A nanobody against a bacterial nucleotidyltransferase domain

The surface we are looking at belongs to a bacterial nucleotidyltransferase domain-containing protein. The nanobody covers a patch of strands, with helices and loops around them, where hydrophobic side chains lie alongside acidic and basic ones. Every structure and every verdict on binding here comes from computation, and none has been tested in the laboratory.

The target sequence is: MEIIEVEKVDEDLLDQIKEIIVSSINPQKIILFGSHAYGNPHKGSDIDILVVVDQLYGSRREMRIKIRRLLRKYLIAKDIIIATVEDLEEWKNVPQAFLTQIIEKGRVLYER

The starting nanobody is: QVQLQESGGGSVQAGGSLKLSCAASGRTDDVHAMGWFRQAPGQDREFVATIIRAGYTYYADSVKGRFTISRDNAKNTGYLQMNSLKPEDTAVYYCAADDDWLGYPSGNWDYWGQGTQVTVSS

The two are predicted to dock like this:
Amino acid sequence: MEIIEVEKVDEDLLDQIKEIIVSSINPQKIILFGSHAYGNPHKGSDIDILVVVDQLYGSRREMRIKIRRLLRKYLIAKDIIIATVEDLEEWKNVPQAFLTQIIEKGRVLYER
Amino acid sequence: QVQLQESGGGSVQAGGSLKLSCAASGRTDDVHAMGWFRQAPGQDREFVATIIRAGYTYYADSVKGRFTISRDNAKNTGYLQMNSLKPEDTAVYYCAADDDWLGYPSGNWDYWGQGTQVTVSS
């Protein structure tokens, strides 16, 4: 497998990552959060992605591993979080919850 | 599977400080969330604080402003700095970890430590 060095997290990279996840997982939503969405990223900053699904296909761990393997060709640190639509509903009225903050502050890359 | 080992508990006078540590071992790539819970005698276990790998934190109202959760992802270790301690903070403190971040505050976390006693005397 050819490794792709990532000098910059740009729109082309984000589109590629989105398409890979959509074609494999069929998510309800993909949200970029963290420094690349609303911070000041530096070289070596993780790309932080929330993947929202209607229901789990196996465990969250298995889904995270699958996504990391699909993206391993990109030489950048990745933090993948899996949530369900029910998780979003459970936490929507908790303003300090990570999921609520990600939904409010993050950048939507994909929504079905 | 993940194993958690707490340390740093003890006795302190009101107004004092303690720093708890929680070392994770095993499949530590599965530790997305680390958290602290506590249980006082005769009380239900209550949520204290959580931190996810990306660095976001969440605190119970009762400890906000006094406690600080942090983690060192390279060492797979979480920390709870407890300042301005009060007698009502007396409890067994449990470290918890989850391979998804969604266990708090419900207490449905996958991995738990054995607990460490914190005693705050007046």

Numbering runs sequentially along each chain, without an antibody scheme. Each round makes substitutions in the nanobody and compares the result with the parent, the best design so far.

We begin with Tyr56Glu in CDR2, which is predicted to impair binding. Neither this variant nor the starting design settles into a reliable pose, so contacts cannot tell us why. We keep the tyrosine.

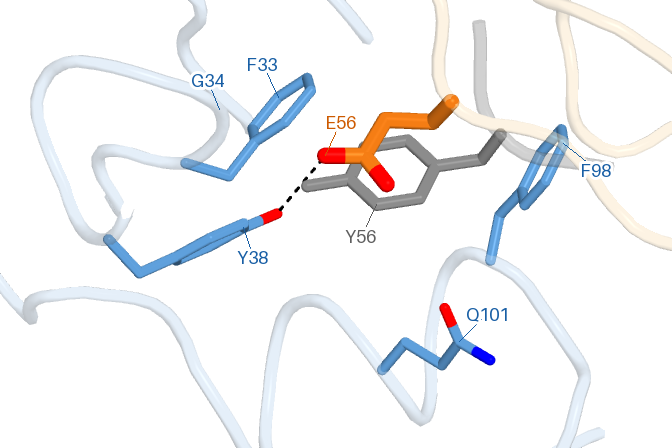
Tyr56Glu near target Phe33, Gly34 and Phe98, with the old side chain gray, the new one orange and the target's residues blue. Here and below, any dashes link polar atoms that lie close in one sampled model; some don't hold up in repeat predictions, and the text doesn't count them.

Round two combines His32Glu in CDR1 with Ile52Met in CDR2, and the pair is predicted to bind more weakly. Again there is no trustworthy pose to interpret, and both are dropped.

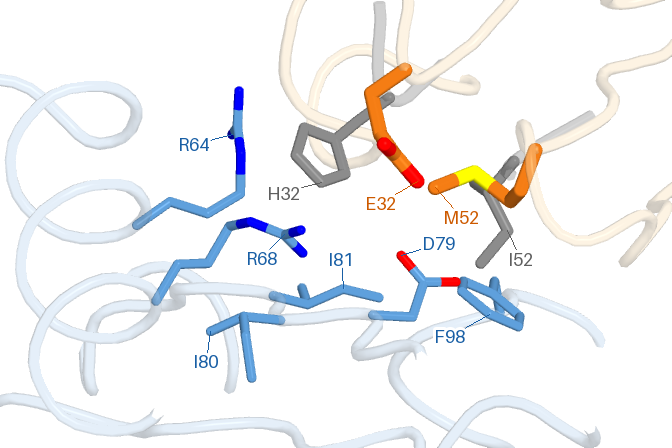
His32Glu and Ile52Met with target Arg64, Asp79, Ile81 and Phe98.

Ala33Ile, in CDR1, is predicted to stabilize the complex. The model now finds a defined pose, with the isoleucine resting against target Phe98. The larger, branched side chain plausibly reaches a ring that alanine's methyl cannot. This becomes the parent.

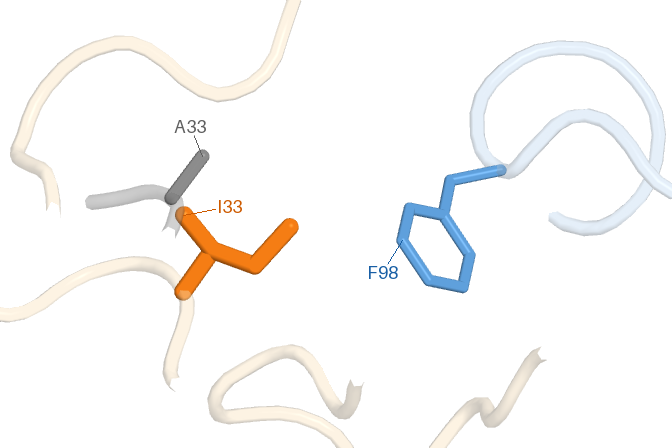
Ala33Ile beside target Phe98.

Next, Tyr56Thr is predicted to bind far worse. In the parent, this CDR2 tyrosine lies against target Phe33, Phe98, Gln101 and Ile102 and hydrogen-bonds to the backbone of Gly34. Threonine is probably too short to span that surface, and the pose becomes uncertain. Tyrosine stays.

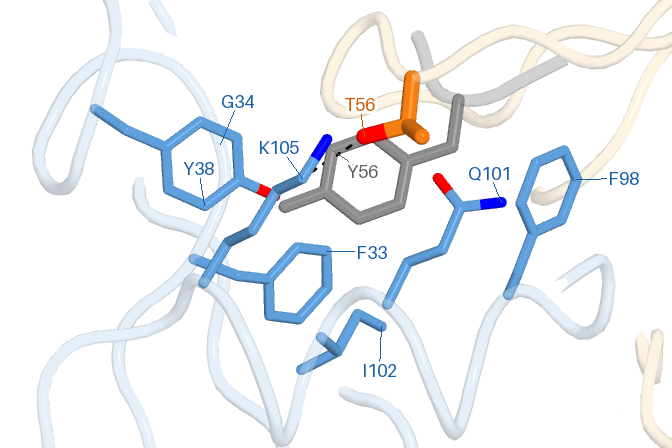
Tyr56Thr with target Phe33, Gly34, Phe98, Gln101 and Ile102.

In CDR3, Tyr104Phe is predicted to be neutral. Tyrosine touches target Phe98 and hydrogen-bonds to its backbone, while phenylalanine only grazes Phe98 and Trp91. That hydrogen bond seems dispensable, but with nothing gained the parent stands.

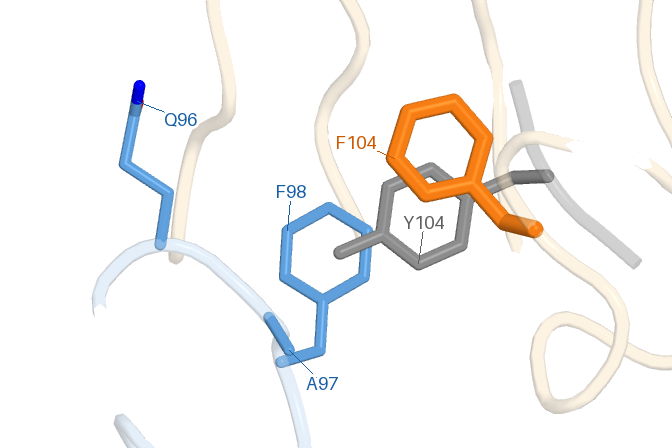
Tyr104Phe with target Gln96, Ala97 and Phe98.

Round six tries Arg53Phe in CDR2, which is predicted to be strongly deleterious. The arginine forms a salt bridge with target Asp46 and leans on Asp79. An uncharged ring cannot pair with either carboxylate, which may be why no dependable pose remains. We discard it.

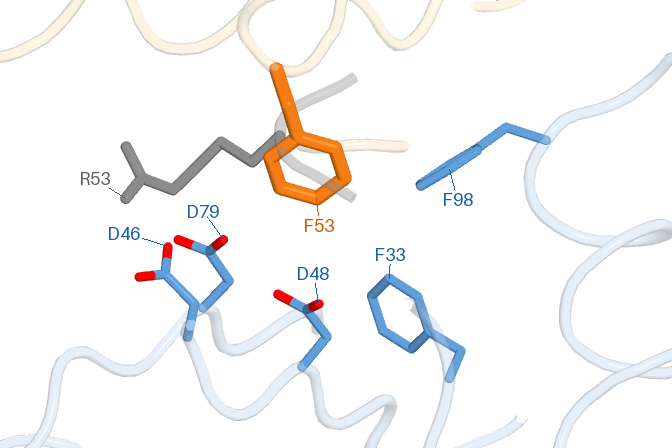
Arg53Phe with target Asp46, Asp48 and Asp79.

With Arg53Leu, the nanobody is predicted to bind much more weakly, and the pose is again unresolved. A smaller, aliphatic side chain does not help, pointing to the missing charge more than to the bulk of a ring. Arginine remains.

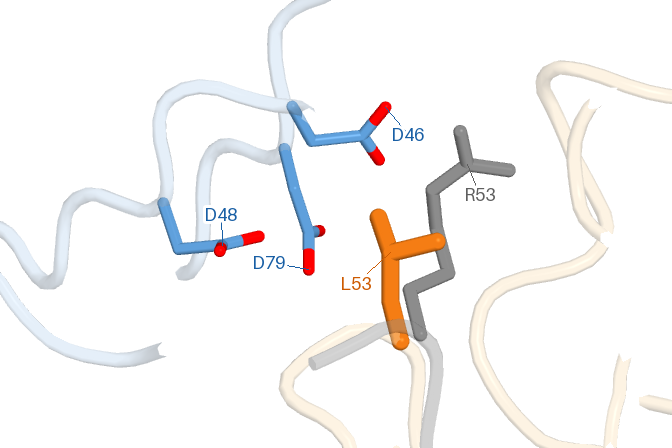
Arg53Leu, laid onto the earlier design's pose, with target Asp46, Asp48 and Asp79.

Round eight pairs Asp29Ser and His32Leu in CDR1, and together they are predicted to improve binding. Asp29 only brushes target Arg68, whereas Ser29 makes a hydrogen bond to target Arg64 through its own backbone. His32 hydrogen-bonds to target Asp79 and touches Ile81, whereas Leu32 lies against Arg64, whose long aliphatic stem could suit it. We cannot divide the credit, and both enter the parent.

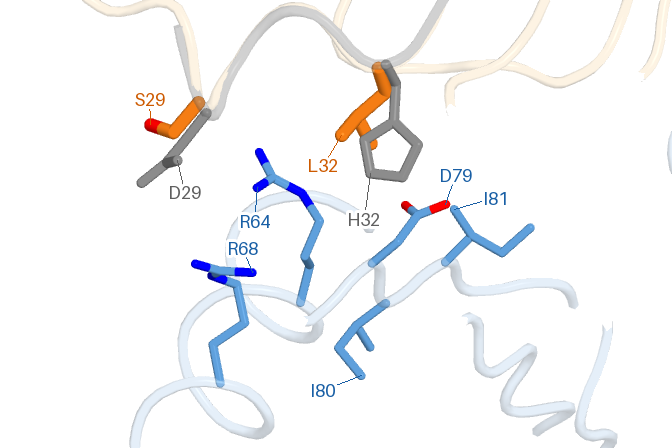
Asp29Ser and His32Leu with target Arg64, Arg68, Asp79 and Ile81.

Leu32Trp in CDR1, with Tyr58Leu in CDR2, is predicted to destabilize the complex. The tryptophan gives up target Arg64 for Asp79 and Ile81, while Leu58 keeps the tyrosine's partners, target Gln96 and Phe98. Elsewhere, nanobody Arg53 gains a salt bridge to Asp79 and Leu102 loses target Arg60. These mixed changes identify no clear cause, and neither substitution is kept.

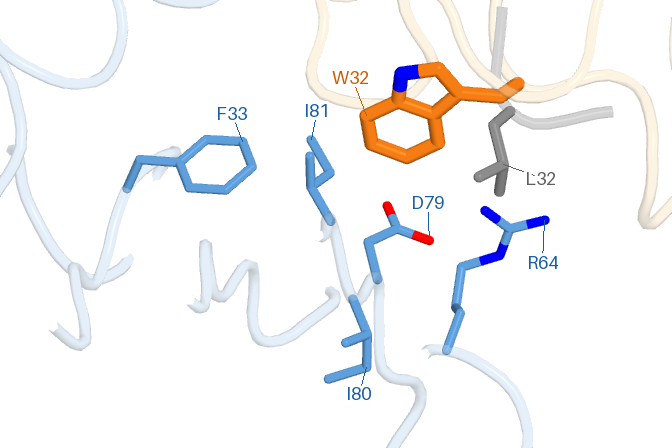
Leu32Trp with target Arg64, Asp79 and Ile81.

Tyr58Asn on its own is predicted to bind more tightly. Asparagine preserves the contacts with target Gln96 and Phe98 and adds a hydrogen bond to the Gln96 backbone, and nanobody Tyr56 now also rests on target Gly34. A short amide seems well suited to this loop's exposed backbone. We carry it forward.

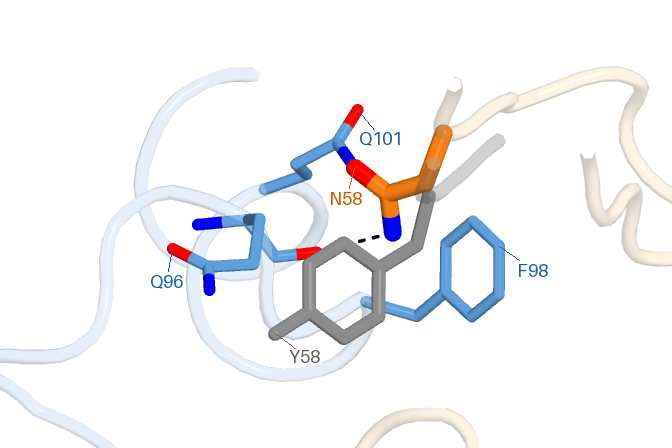
Tyr58Asn with target Gln96, Phe98 and Gln101.

In round eleven, Ile33Leu in CDR1 and Leu102Ser in CDR3 are predicted to impair binding severely. Leu33 has no lasting contact where isoleucine meets target Phe98. Leu102 nestles against target Arg60, Ala83 and Leu99, but serine merely skims Arg60. Both give up hydrophobic packing, so either could be responsible, and both are rejected.

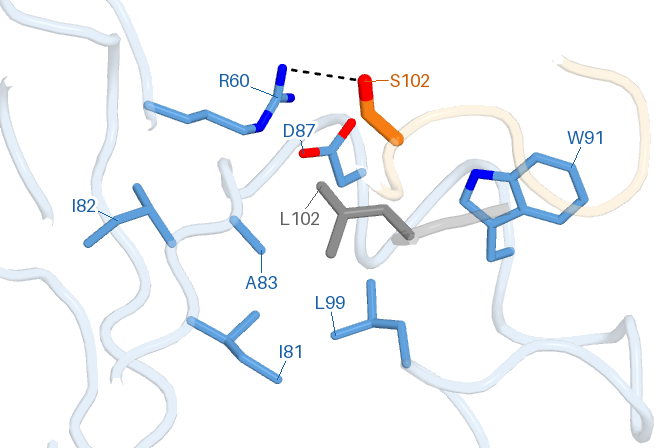
Leu102Ser with target Arg60, Ala83 and Leu99.

Tyr56Phe in CDR2 and Tyr104Phe in CDR3 together are predicted to leave binding about the same. Phe56 loses target Phe33 and Gly34, including the hydrogen bond, but keeps Tyr38, Phe98, Gln101 and Ile102 and reaches Lys105. Phe104 keeps target Gln96 and loses Trp91. The rings appear to matter more than the hydroxyls, and the parent retains its tyrosines.

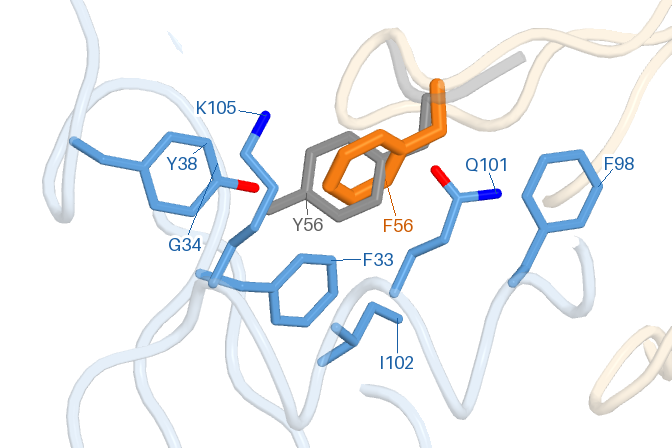
Tyr56Phe with target Phe33, Gly34, Tyr38, Phe98 and Lys105.

Gly103His, in CDR3, is predicted to be beneficial. Glycine hardly reaches target Trp91, whereas histidine sets a ring against it. Nanobody Pro105 and Ser106 also pick up target Val94 and Trp91, respectively, although Leu32 and Asn58 lose some packing. Better coverage of the tryptophan is a likely explanation, and His103 joins the parent.

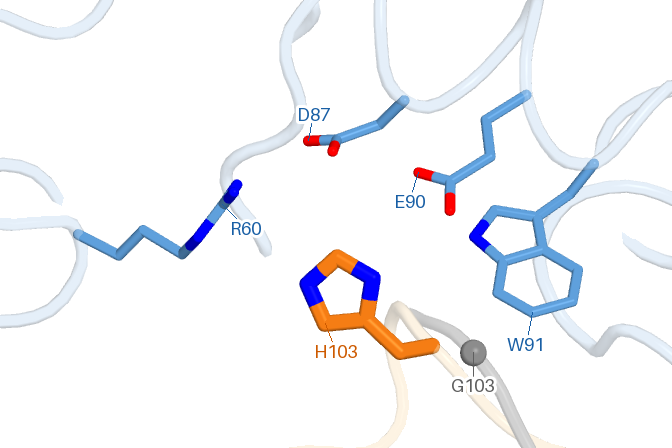
Gly103His with target Asp87, Glu90 and Trp91.

Round fourteen brings Thr57Ala in CDR2 and Pro105Lys in CDR3, a pair predicted to bind better. Locally we see only losses. Ala57 lacks the threonine's backbone hydrogen bond to target Gln101, and Lys105 abandons the proline's contacts with target Trp91, Val94 and Ala97. Nanobody Tyr56 and Leu102 lose contacts too. Over in CDR1, however, Ser29 recovers its hydrogen bond to target Arg64, while Asp30 forms a salt bridge with that arginine and touches Arg61. The benefit may therefore be indirect. Both substitutions are adopted.

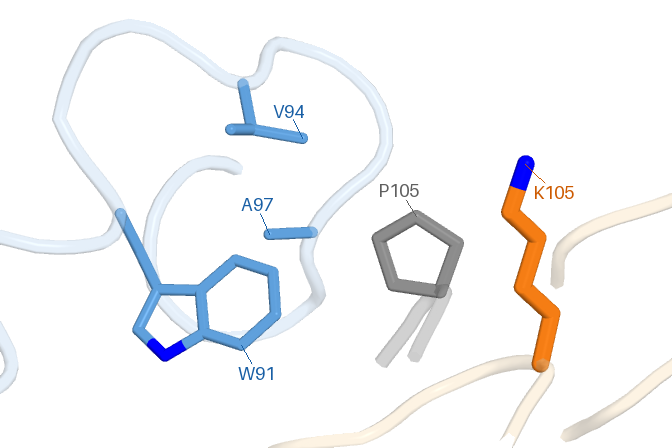
Pro105Lys with target Trp91, Val94 and Ala97.

Ser29Asp, a reversion in CDR1, is predicted to be neutral. The backbone hydrogen bond to target Arg64 survives, and the aspartate adds a salt bridge with Arg68. Perhaps that pair gains little over being surrounded by water. Serine stays.

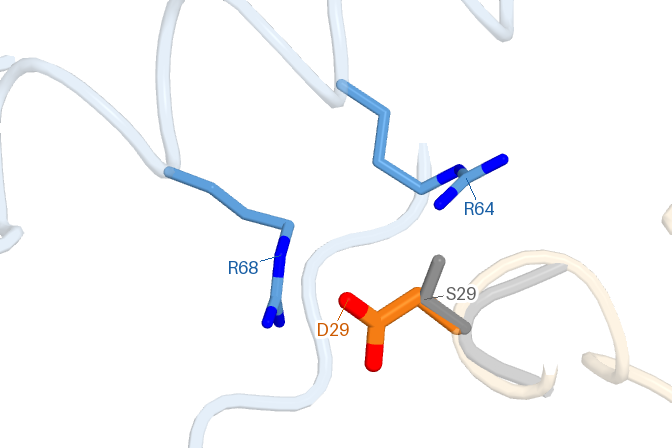
Ser29Asp with target Arg64 and Arg68.

Leu32His in CDR1, with Arg53Trp in CDR2, is predicted to destabilize the complex greatly. The parent's leucine contact with target Arg64 and its salt bridge to Asp46 give way to an uncertain pose. Earlier rounds make the lost arginine the likelier cause, though it is not isolated here. Neither is kept.

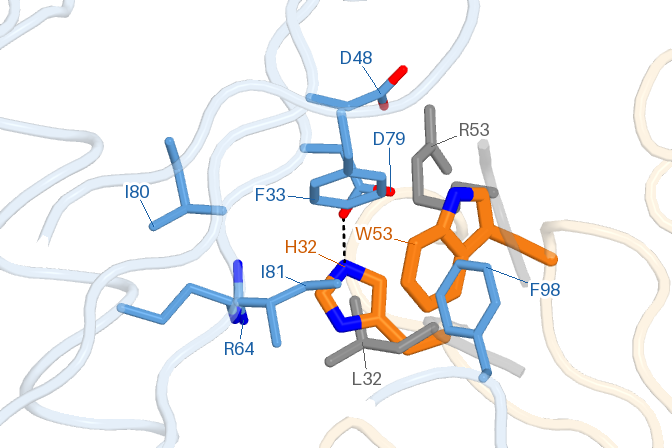
Leu32His and Arg53Trp with target Asp48, Arg64, Asp79 and Ile81.

Arg53Tyr alone is predicted to bind far more weakly. Once more the model cannot place the nanobody reliably. A hydroxyl seems no replacement for a positive charge beside target Asp46 and Asp79, and the parent is unchanged.

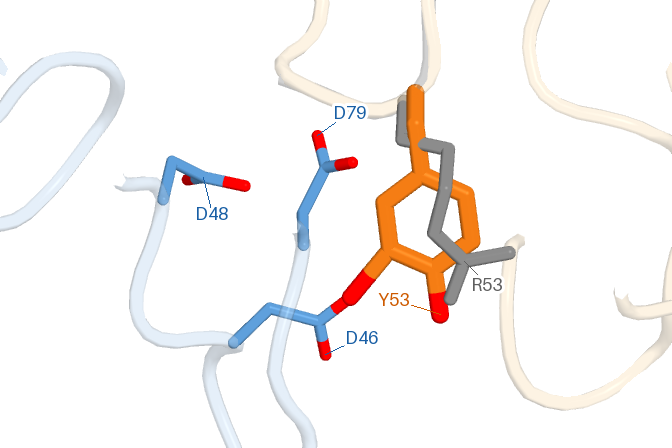
Arg53Tyr with target Asp46, Asp48 and Asp79.

The best design is thus the one from round fourteen, carrying Asp29Ser, His32Leu, Ala33Ile, Thr57Ala, Tyr58Asn, Gly103His and Pro105Lys. It has a confidently modelled interface and is predicted to bind far better than the start.

Its sequence is: QVQLQESGGGSVQAGGSLKLSCAASGRTSDVLIMGWFRQAPGQDREFVATIIRAGYANYADSVKGRFTISRDNAKNTGYLQMNSLKPEDTAVYYCAADDDWLHYKSGNWDYWGQGTQVTVSS

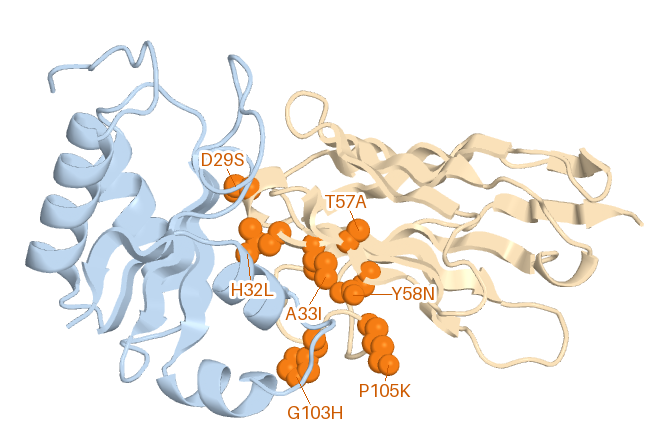
The final complex, with the target pale blue, the nanobody pale orange and the side chains that differ from the start as orange spheres.

So what does this target want? The predictions favor hydrophobic cover around target Phe98, supplied by nanobody Ile33, Ile52, an aromatic ring at 56 and Trp101. That tryptophan, never varied here, also reaches target Leu50, Ile81, Ala83 and Leu99. In CDR3 they favor leucine at 102 against target Leu99, histidine at 103 against Trp91, and tyrosine or phenylalanine at 104.

Among the polar contacts, the predictions favor arginine at nanobody position 53, facing target Asp46 and Asp79, and asparagine at 58, facing the Gln96 backbone. Nanobody Asp30 and Leu32 meet the basic helix around target Arg64, while position 29 accepts serine or aspartate. The models argue against hydrophobic or aromatic replacements for Arg53, against threonine or glutamate at 56, and against giving up the packing at 33 and 102 together. An added salt bridge or contact does not, by itself, guarantee a better prediction.